Q: The target is nuclear receptor 2C2-associated protein from Laridae, possibly a single domain of it: MPVEPLICADTATRVSSVLNRDVKQFGKKHMFDASEETCWNSDQGTCQWVTLDFPRTVKVSQLHIQFQGGFSSRLCMLEGCRAGEELVKISDLYPEDTHAMQRFQVEETVLDKLKITFENSTDFFGRIVVYHLGVLGERL

The starting design is a 73-residue minibinder: GRKEIKRLLKENPAAQGLYNQLKFYRDFGAEKDKIPELIEVMREKVEEFKDLPILYEFLKKEYPEMVEKLLSQ

Here is the predicted structure of the unmutated complex.
Amino acid sequence: MPVEPLICADTATRVSSVLNRDVKQFGKKHMFDASEETCWNSDQGTCQWVTLDFPRTVKVSQLHIQFQGGFSSRLCMLEGCRAGEELVKISDLYPEDTHAMQRFQVEETVLDKLKITFENSTDFFGRIVVYHLGVLGERL
Amino acid sequence: GRKEIKRLLKENPAAQGLYNQLKFYRDFGAEKDKIPELIEVMREKVEEFKDLPILYEFLKKEYPEMVEKLLSQ
């Protein structure tokens, strides 16, 4: 049963903050393009996050993330829900502070909305930098 | 040289992370008041990174007054 990328052009995405509010240079879209040159840069502060509203129900089984070393999250908290329901905890992930792509198995969870909260940034001032974010599984 | 510095950074992710933070805060002037705090954090970690000449050369070039303060203590 092959796992496939679930984020597409119709996936509604939001982020907690963007450096200098410069969406063009540092915005969320850079997490989902093919470029290794562009990234989402959050602003400073605690508790950075990303939300994904999928256009149809999915079953999530993997998460891929690539940070910039020095601006990584030591704790990624995953929450999800079906449309119209409250977010519930799925799991916690503990990435390493590297530039390398990191891949995580996630307990299979059927959802319409996913929230990823980045805690314990390795940046002294709380900034998070993400080059790529992938959510993988099955479209239902 | 330059090849050796790149190798040292690849072998020490914490050093790479600190170097990336220094470059960011140098390049985004609205955050320049945070450099003294970051330098204090780095002072505690310098003993952990015995071969971090790239961080010292960066600080000496970009923040010579702070380097003088560090050396005078």

What is the site like?

A: It is mostly loops. The target offers hydrophobic side chains at L19, F26, F71, F124 and F125, backbone groups at G69 and G70, and polar residues including Q44, Q68, D123 and R127. All structures and binding outcomes here are computed, not measured. The starting design, our first lead, has no reliable placement on the target.

Q: The first step swaps in N20G, F28Y and E31D on the binder. Is that beneficial, detrimental or neutral?

A: Detrimental, by prediction. Glycine may loosen helix 2, while tyrosine adds a hydroxyl to that helix and aspartate shortens a loop side chain. Neither design docks convincingly, so contacts cannot explain the loss.

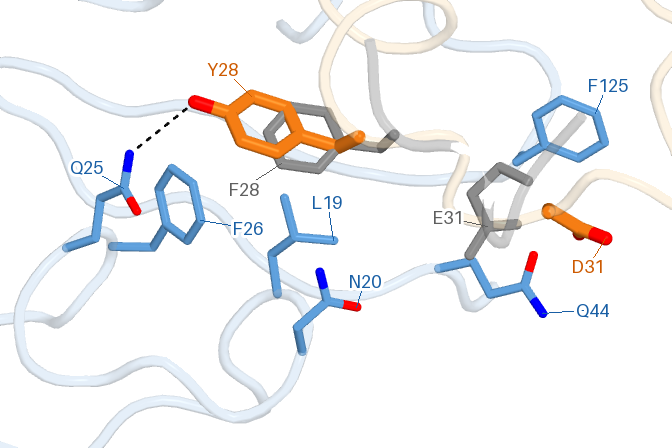
Binder swaps F28Y and E31D near target L19, F26, Q44 and F125, with old side chains gray, new ones orange and target residues blue. The close-ups each come from a single predicted structure, whose polar contacts are dashed; the description keeps to bonds found in a majority of the models.

Q: With F28I, K34Q and E68A, does binding drop?

A: No, predicted binding holds about steady. Helix 2 loses an aromatic ring, and helices 3 and 4 each lose a charge. Placement stays uncertain, and the start remains the current lead.

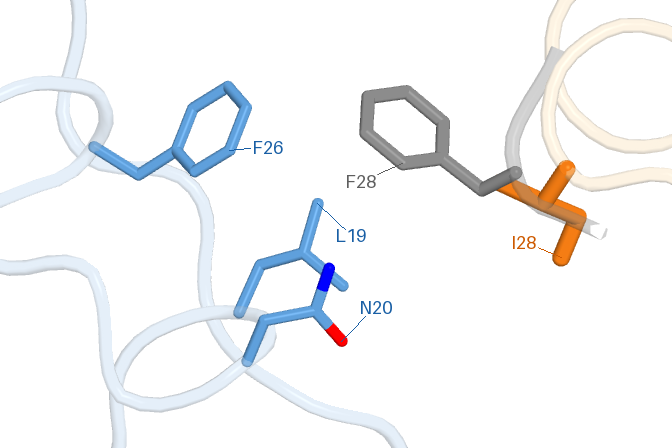
Binder swap F28I beside target L19, N20 and F26.

Q: Is binding stronger or weaker with N20V, E31M and K34Y?

A: Weaker, as modelled. Helix 2, the following loop and helix 3 all become more hydrophobic, yet no definite binding mode emerges.

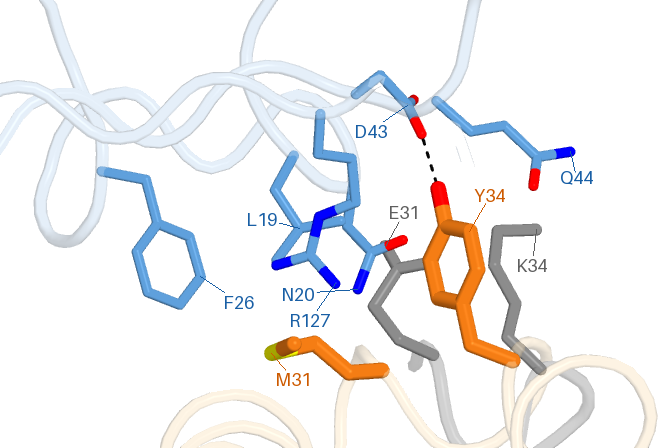
Binder swaps E31M and K34Y near target F26, D43 and Q44, with the old binder overlaid on the new pose.

Q: How would you label F28M, E31D and P36D?

A: Neutral in the prediction. A flexible chain replaces a ring in helix 2, the loop acid shortens, and helix 3 trades proline for an acid. There are no dependable contacts to interpret, and nothing carries forward.

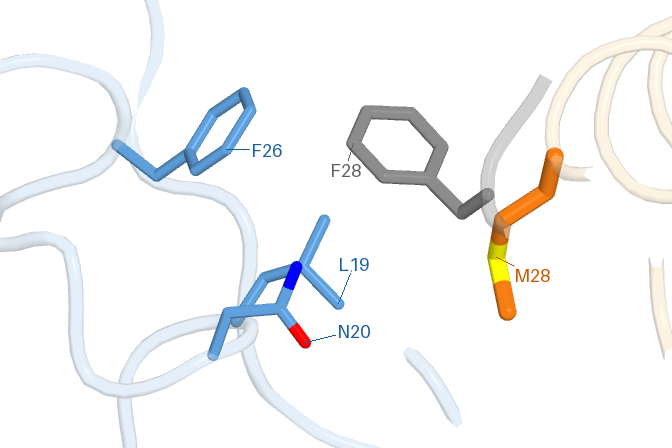
Binder swap F28M beside target L19, N20 and F26.

Q: Do N20L, F24W and E31I lower binding?

A: Yes, it is predicted to drop. Helix 2 gains leucine and a larger ring, and the loop loses a charge. Again, extra hydrophobic surface fails to settle the binder in place.

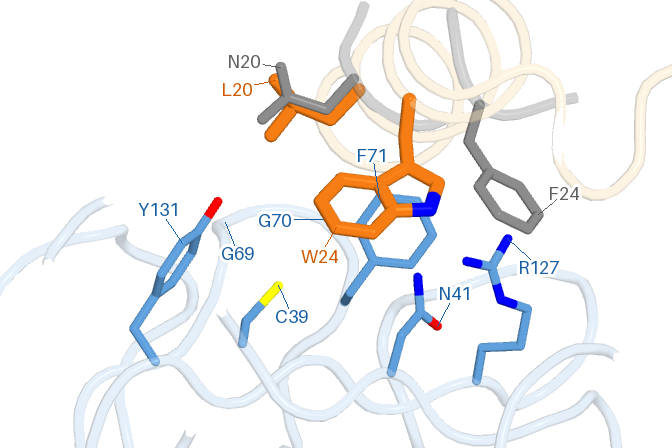
Binder swaps F24W and N20L near target G69, G70, F71 and R127.

Q: Stronger or weaker with G17Q, F24L and F28E?

A: Weaker, by computation. Glutamine generally suits a helix better than glycine, but helix 2 also loses two aromatic rings. With no trustworthy complex, the cause stays open.

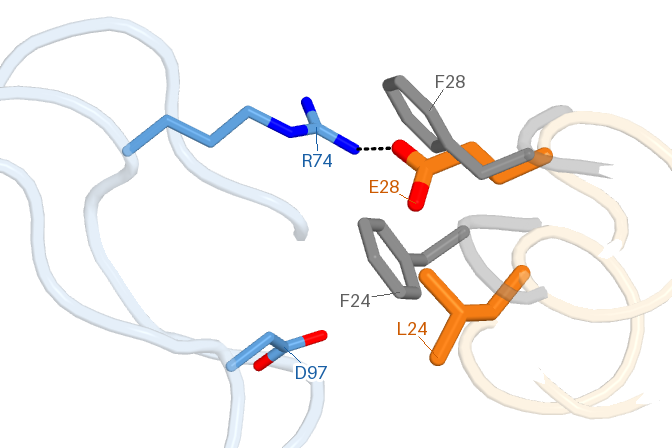
Binder swaps F24L and F28E near target R74 and D97, with the old binder overlaid on the new pose.

Q: Which label fits Q21Y, F28Y and E31R?

A: Detrimental, the model says. Two tyrosines enter helix 2 and the loop charge reverses, with docking still unresolved. The start is still the current lead.

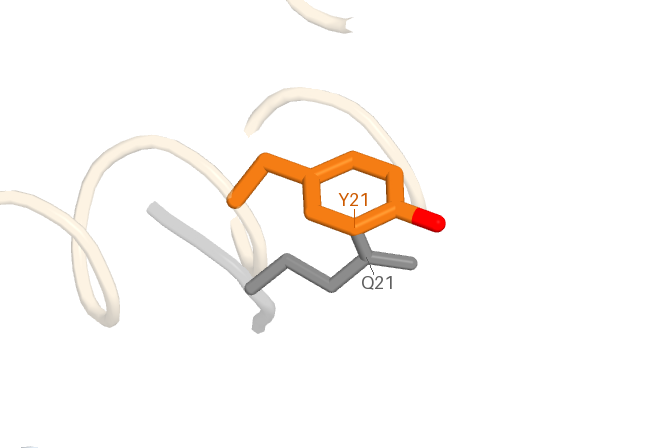
Binder swap Q21Y, with the old binder overlaid on the new pose and no target residue near enough to draw.

Q: Does binding fall with G1S, E31D and K34Q?

A: No, predicted binding climbs, and this becomes the current lead. The binder now has a defined position. Its Q34, in helix 3, hydrogen-bonds to target Q44 and rests against target F125, plausibly because a neutral amide can pair with another amide and lie beside a ring. Binder D31 only grazes target Q44, and S1 makes no lasting contact. E31D and K34Q each appear in earlier steps without a gain, so no single swap earns the credit.

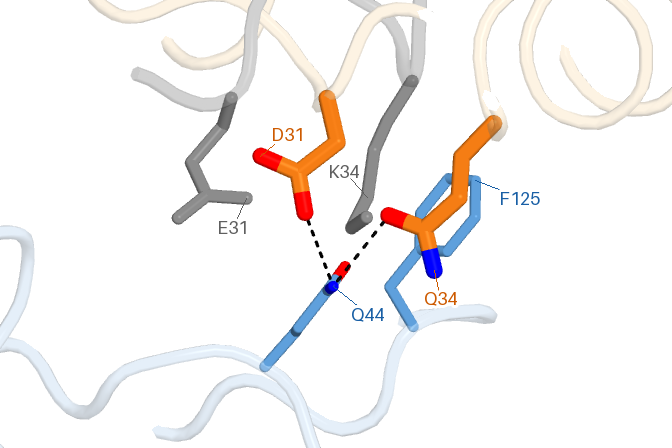
Binder swaps K34Q and E31D near target Q44 and F125, with the old binder overlaid on the new pose.

Q: From that lead, do F24E, D31E and E37D make binding stronger or weaker?

A: Weaker in the model, and the placement becomes uncertain. In the lead, binder F24 in helix 2 nestles against target L19, F71 and R127, while D31 and E37 contribute little contact. Putting a charge into that largely hydrophobic patch is the likeliest cost, even with an arginine nearby.

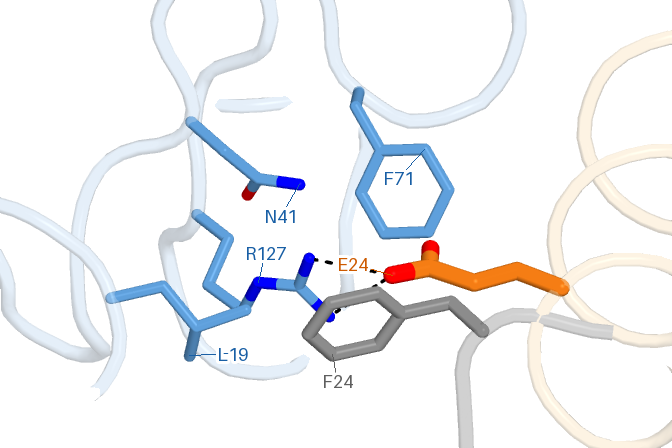
Binder swap F24E among target L19, N41, F71 and R127.

Q: Are P13R, Q21N and Y25H beneficial, detrimental or neutral?

A: Strongly detrimental, by prediction, with no reliable docking left. All three sit in helix 2. Binder P13 only brushes target D97, but Q21 hydrogen-bonds to the backbone of target G70 and T122 and lies against G70 and F71. Binder Y25 hydrogen-bonds to target D123 and R127 and leans on F125. The shorter asparagine and histidine may not reach those partners.

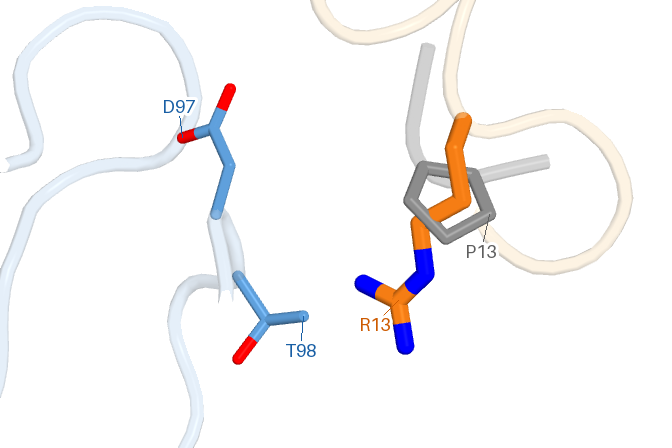
Binder swap P13R near target D97 and T98, with the variant overlaid on the earlier pose.

Q: Does binding drop with P13L, Q21T and D31E?

A: Yes, predicted binding drops sharply, and the binder loses its defined position. Its P13 and D31 touch the target only lightly, so suspicion falls on Q21T. Threonine is short and branched, probably a poor substitute for a glutamine bridging two target loops.

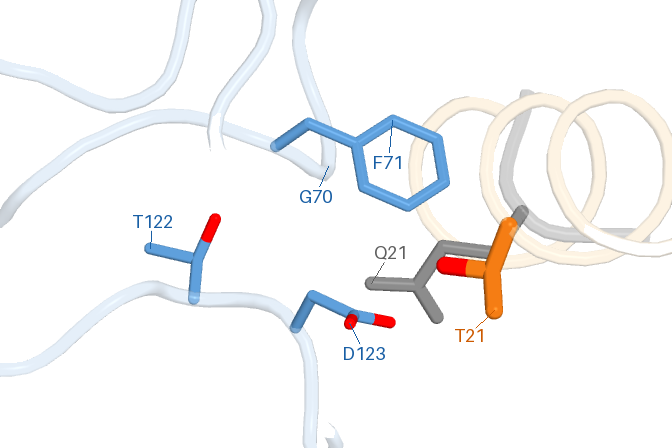
Binder swap Q21T near target G70, F71 and T122, with the variant overlaid on the earlier pose.

Q: Stronger or weaker with N20P, Y25W and F28M?

A: Far weaker as computed, with no credible placement. In the lead, binder N20 meets target Q68 and hydrogen-bonds to the G69 backbone, while binder F28 covers target L19 and F26. Proline may distort helix 2, and tryptophan lacks the hydroxyl that Y25 offers target D123. The share due to F28M cannot be separated.

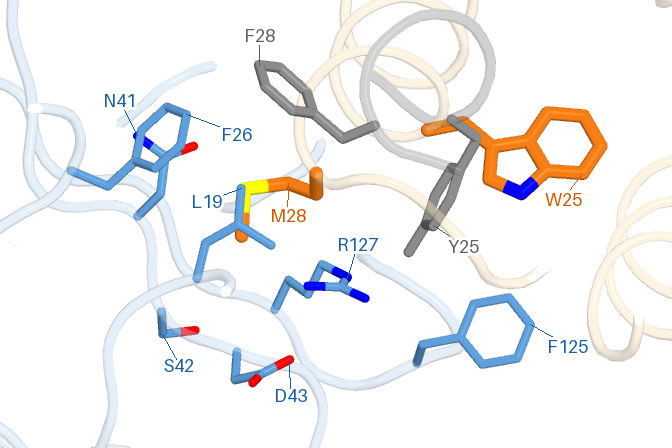
Binder swaps F28M and Y25W near target L19, F26, F125 and R127, with the variant overlaid on the earlier pose.

Q: What label goes to P13E, F24L and E37N?

A: Detrimental, by a large predicted margin, and docking turns ambiguous. Leucine keeps binder position 24 hydrophobic but may not fill the ring's space against target L19, F71 and R127. Binder E13 might also repel target D97. Both explanations are inferences.

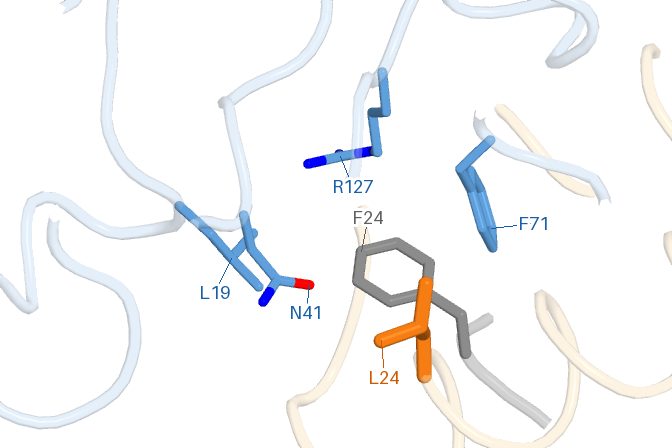
Binder swap F24L among target L19, F71 and R127, with the variant overlaid on the earlier pose.

Q: With F28M, Y63R and P64E, does binding drop?

A: No, it is predicted to climb a great deal, and all three swaps join the current lead. The contacts do not explain the gain. Binder M28 still touches target F26 but gives up L19, and binder N20 loses its packing against target Q68. In helix 4, positions 63 and 64 have no persistent target contact before or after. Replacing proline there may steady the fold, but no step isolates that effect.

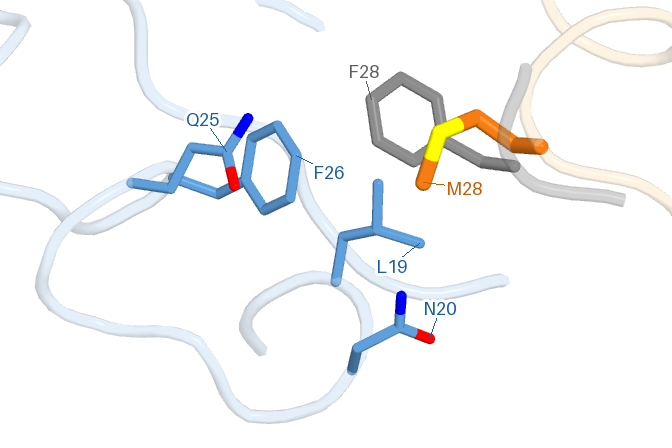
Binder swap F28M beside target L19, N20, Q25 and F26.

Q: Do Q21Y, F24W and Y25W leave binding stronger or weaker?

A: Much weaker, by prediction, and the complex is no longer well defined. Three central helix 2 residues grow at once. Losing binder Q21's bonds to the target backbone and Y25's bond to target D123 probably hurts, and W24 may crowd target L19, F71 and R127.

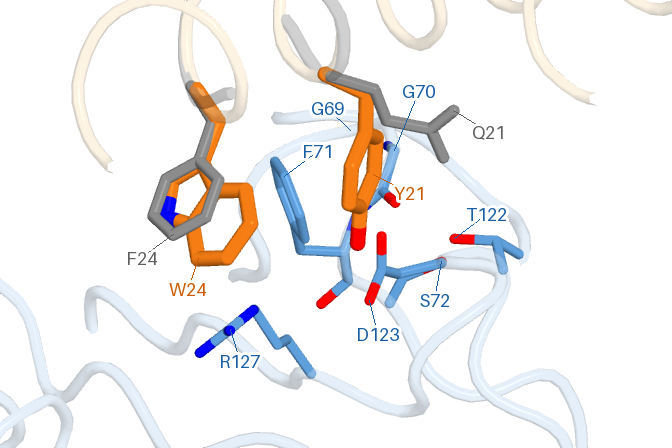
Binder swaps Q21Y and F24W near target G70, F71, T122 and R127, with the variant overlaid on the earlier pose.

Q: Beneficial, detrimental or neutral for N20H, Y25E and V41Y?

A: Heavily detrimental in the model, although the binder stays docked. Its H20 trades the bond to target G69's backbone for hydrogen bonding and packing with Q68. Binder Y41, in helix 3, meets target F124 as valine does. Binder E25 keeps contact with target F125 and gains a salt bridge to R127, but puts negative charge beside D123, tyrosine's hydrogen-bond partner. That repulsion may outweigh the salt bridge.

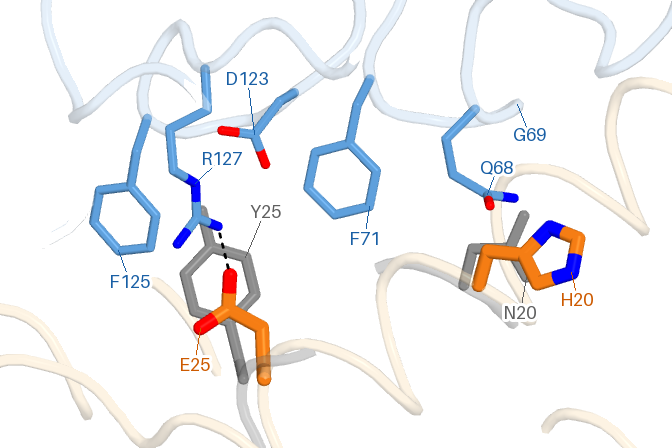
Binder swaps Y25E and N20H near target Q68, G69, D123, F125 and R127.

Q: Which design is best overall?

A: The one carrying G1S, F28M, E31D, K34Q, Y63R and P64E. It has a confidently modelled interface and is predicted to bind far better than the start: SRKEIKRLLKENPAAQGLYNQLKFYRDMGADKDQIPELIEVMREKVEEFKDLPILYEFLKKEREEMVEKLLSQ

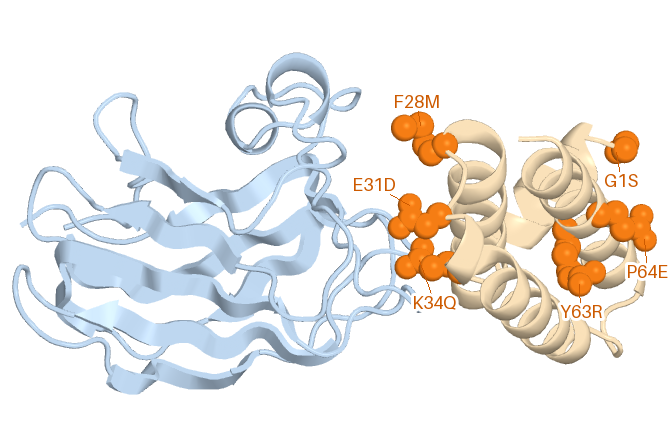
The whole final complex, with the target pale blue, the binder pale orange and side chains that differ from the start as orange spheres.

Q: What does this target want from a binder?

A: The predictions favor an interface built on binder helices 2 and 3. At its center, helix 2 supplies a glutamine at 21 to reach the backbone of target G70 and T122, a phenylalanine at 24 against target L19, F71 and R127, and a tyrosine at 25 to bond with target D123 and lie on F125. Around them, binder N20 bonds to target G69's backbone, binder M28 gives target F26 a hydrophobic partner, and binder P13 rests on target T98.

Helix 3 offers the Q34 amide to target Q44. Binder Q34 and L38 cover target F125, while binder E37 and V41 cover target F124. Binder R63 and E64 accompany a large predicted gain from outside the interface.

The predictions disfavor variants that shorten or enlarge Q21, replace the ring at 24 or 25, put proline at 20, or bring an acid close to target D123. Simply adding hydrophobic bulk does not help either. Since every step combines swaps, these preferences for individual positions remain inferences.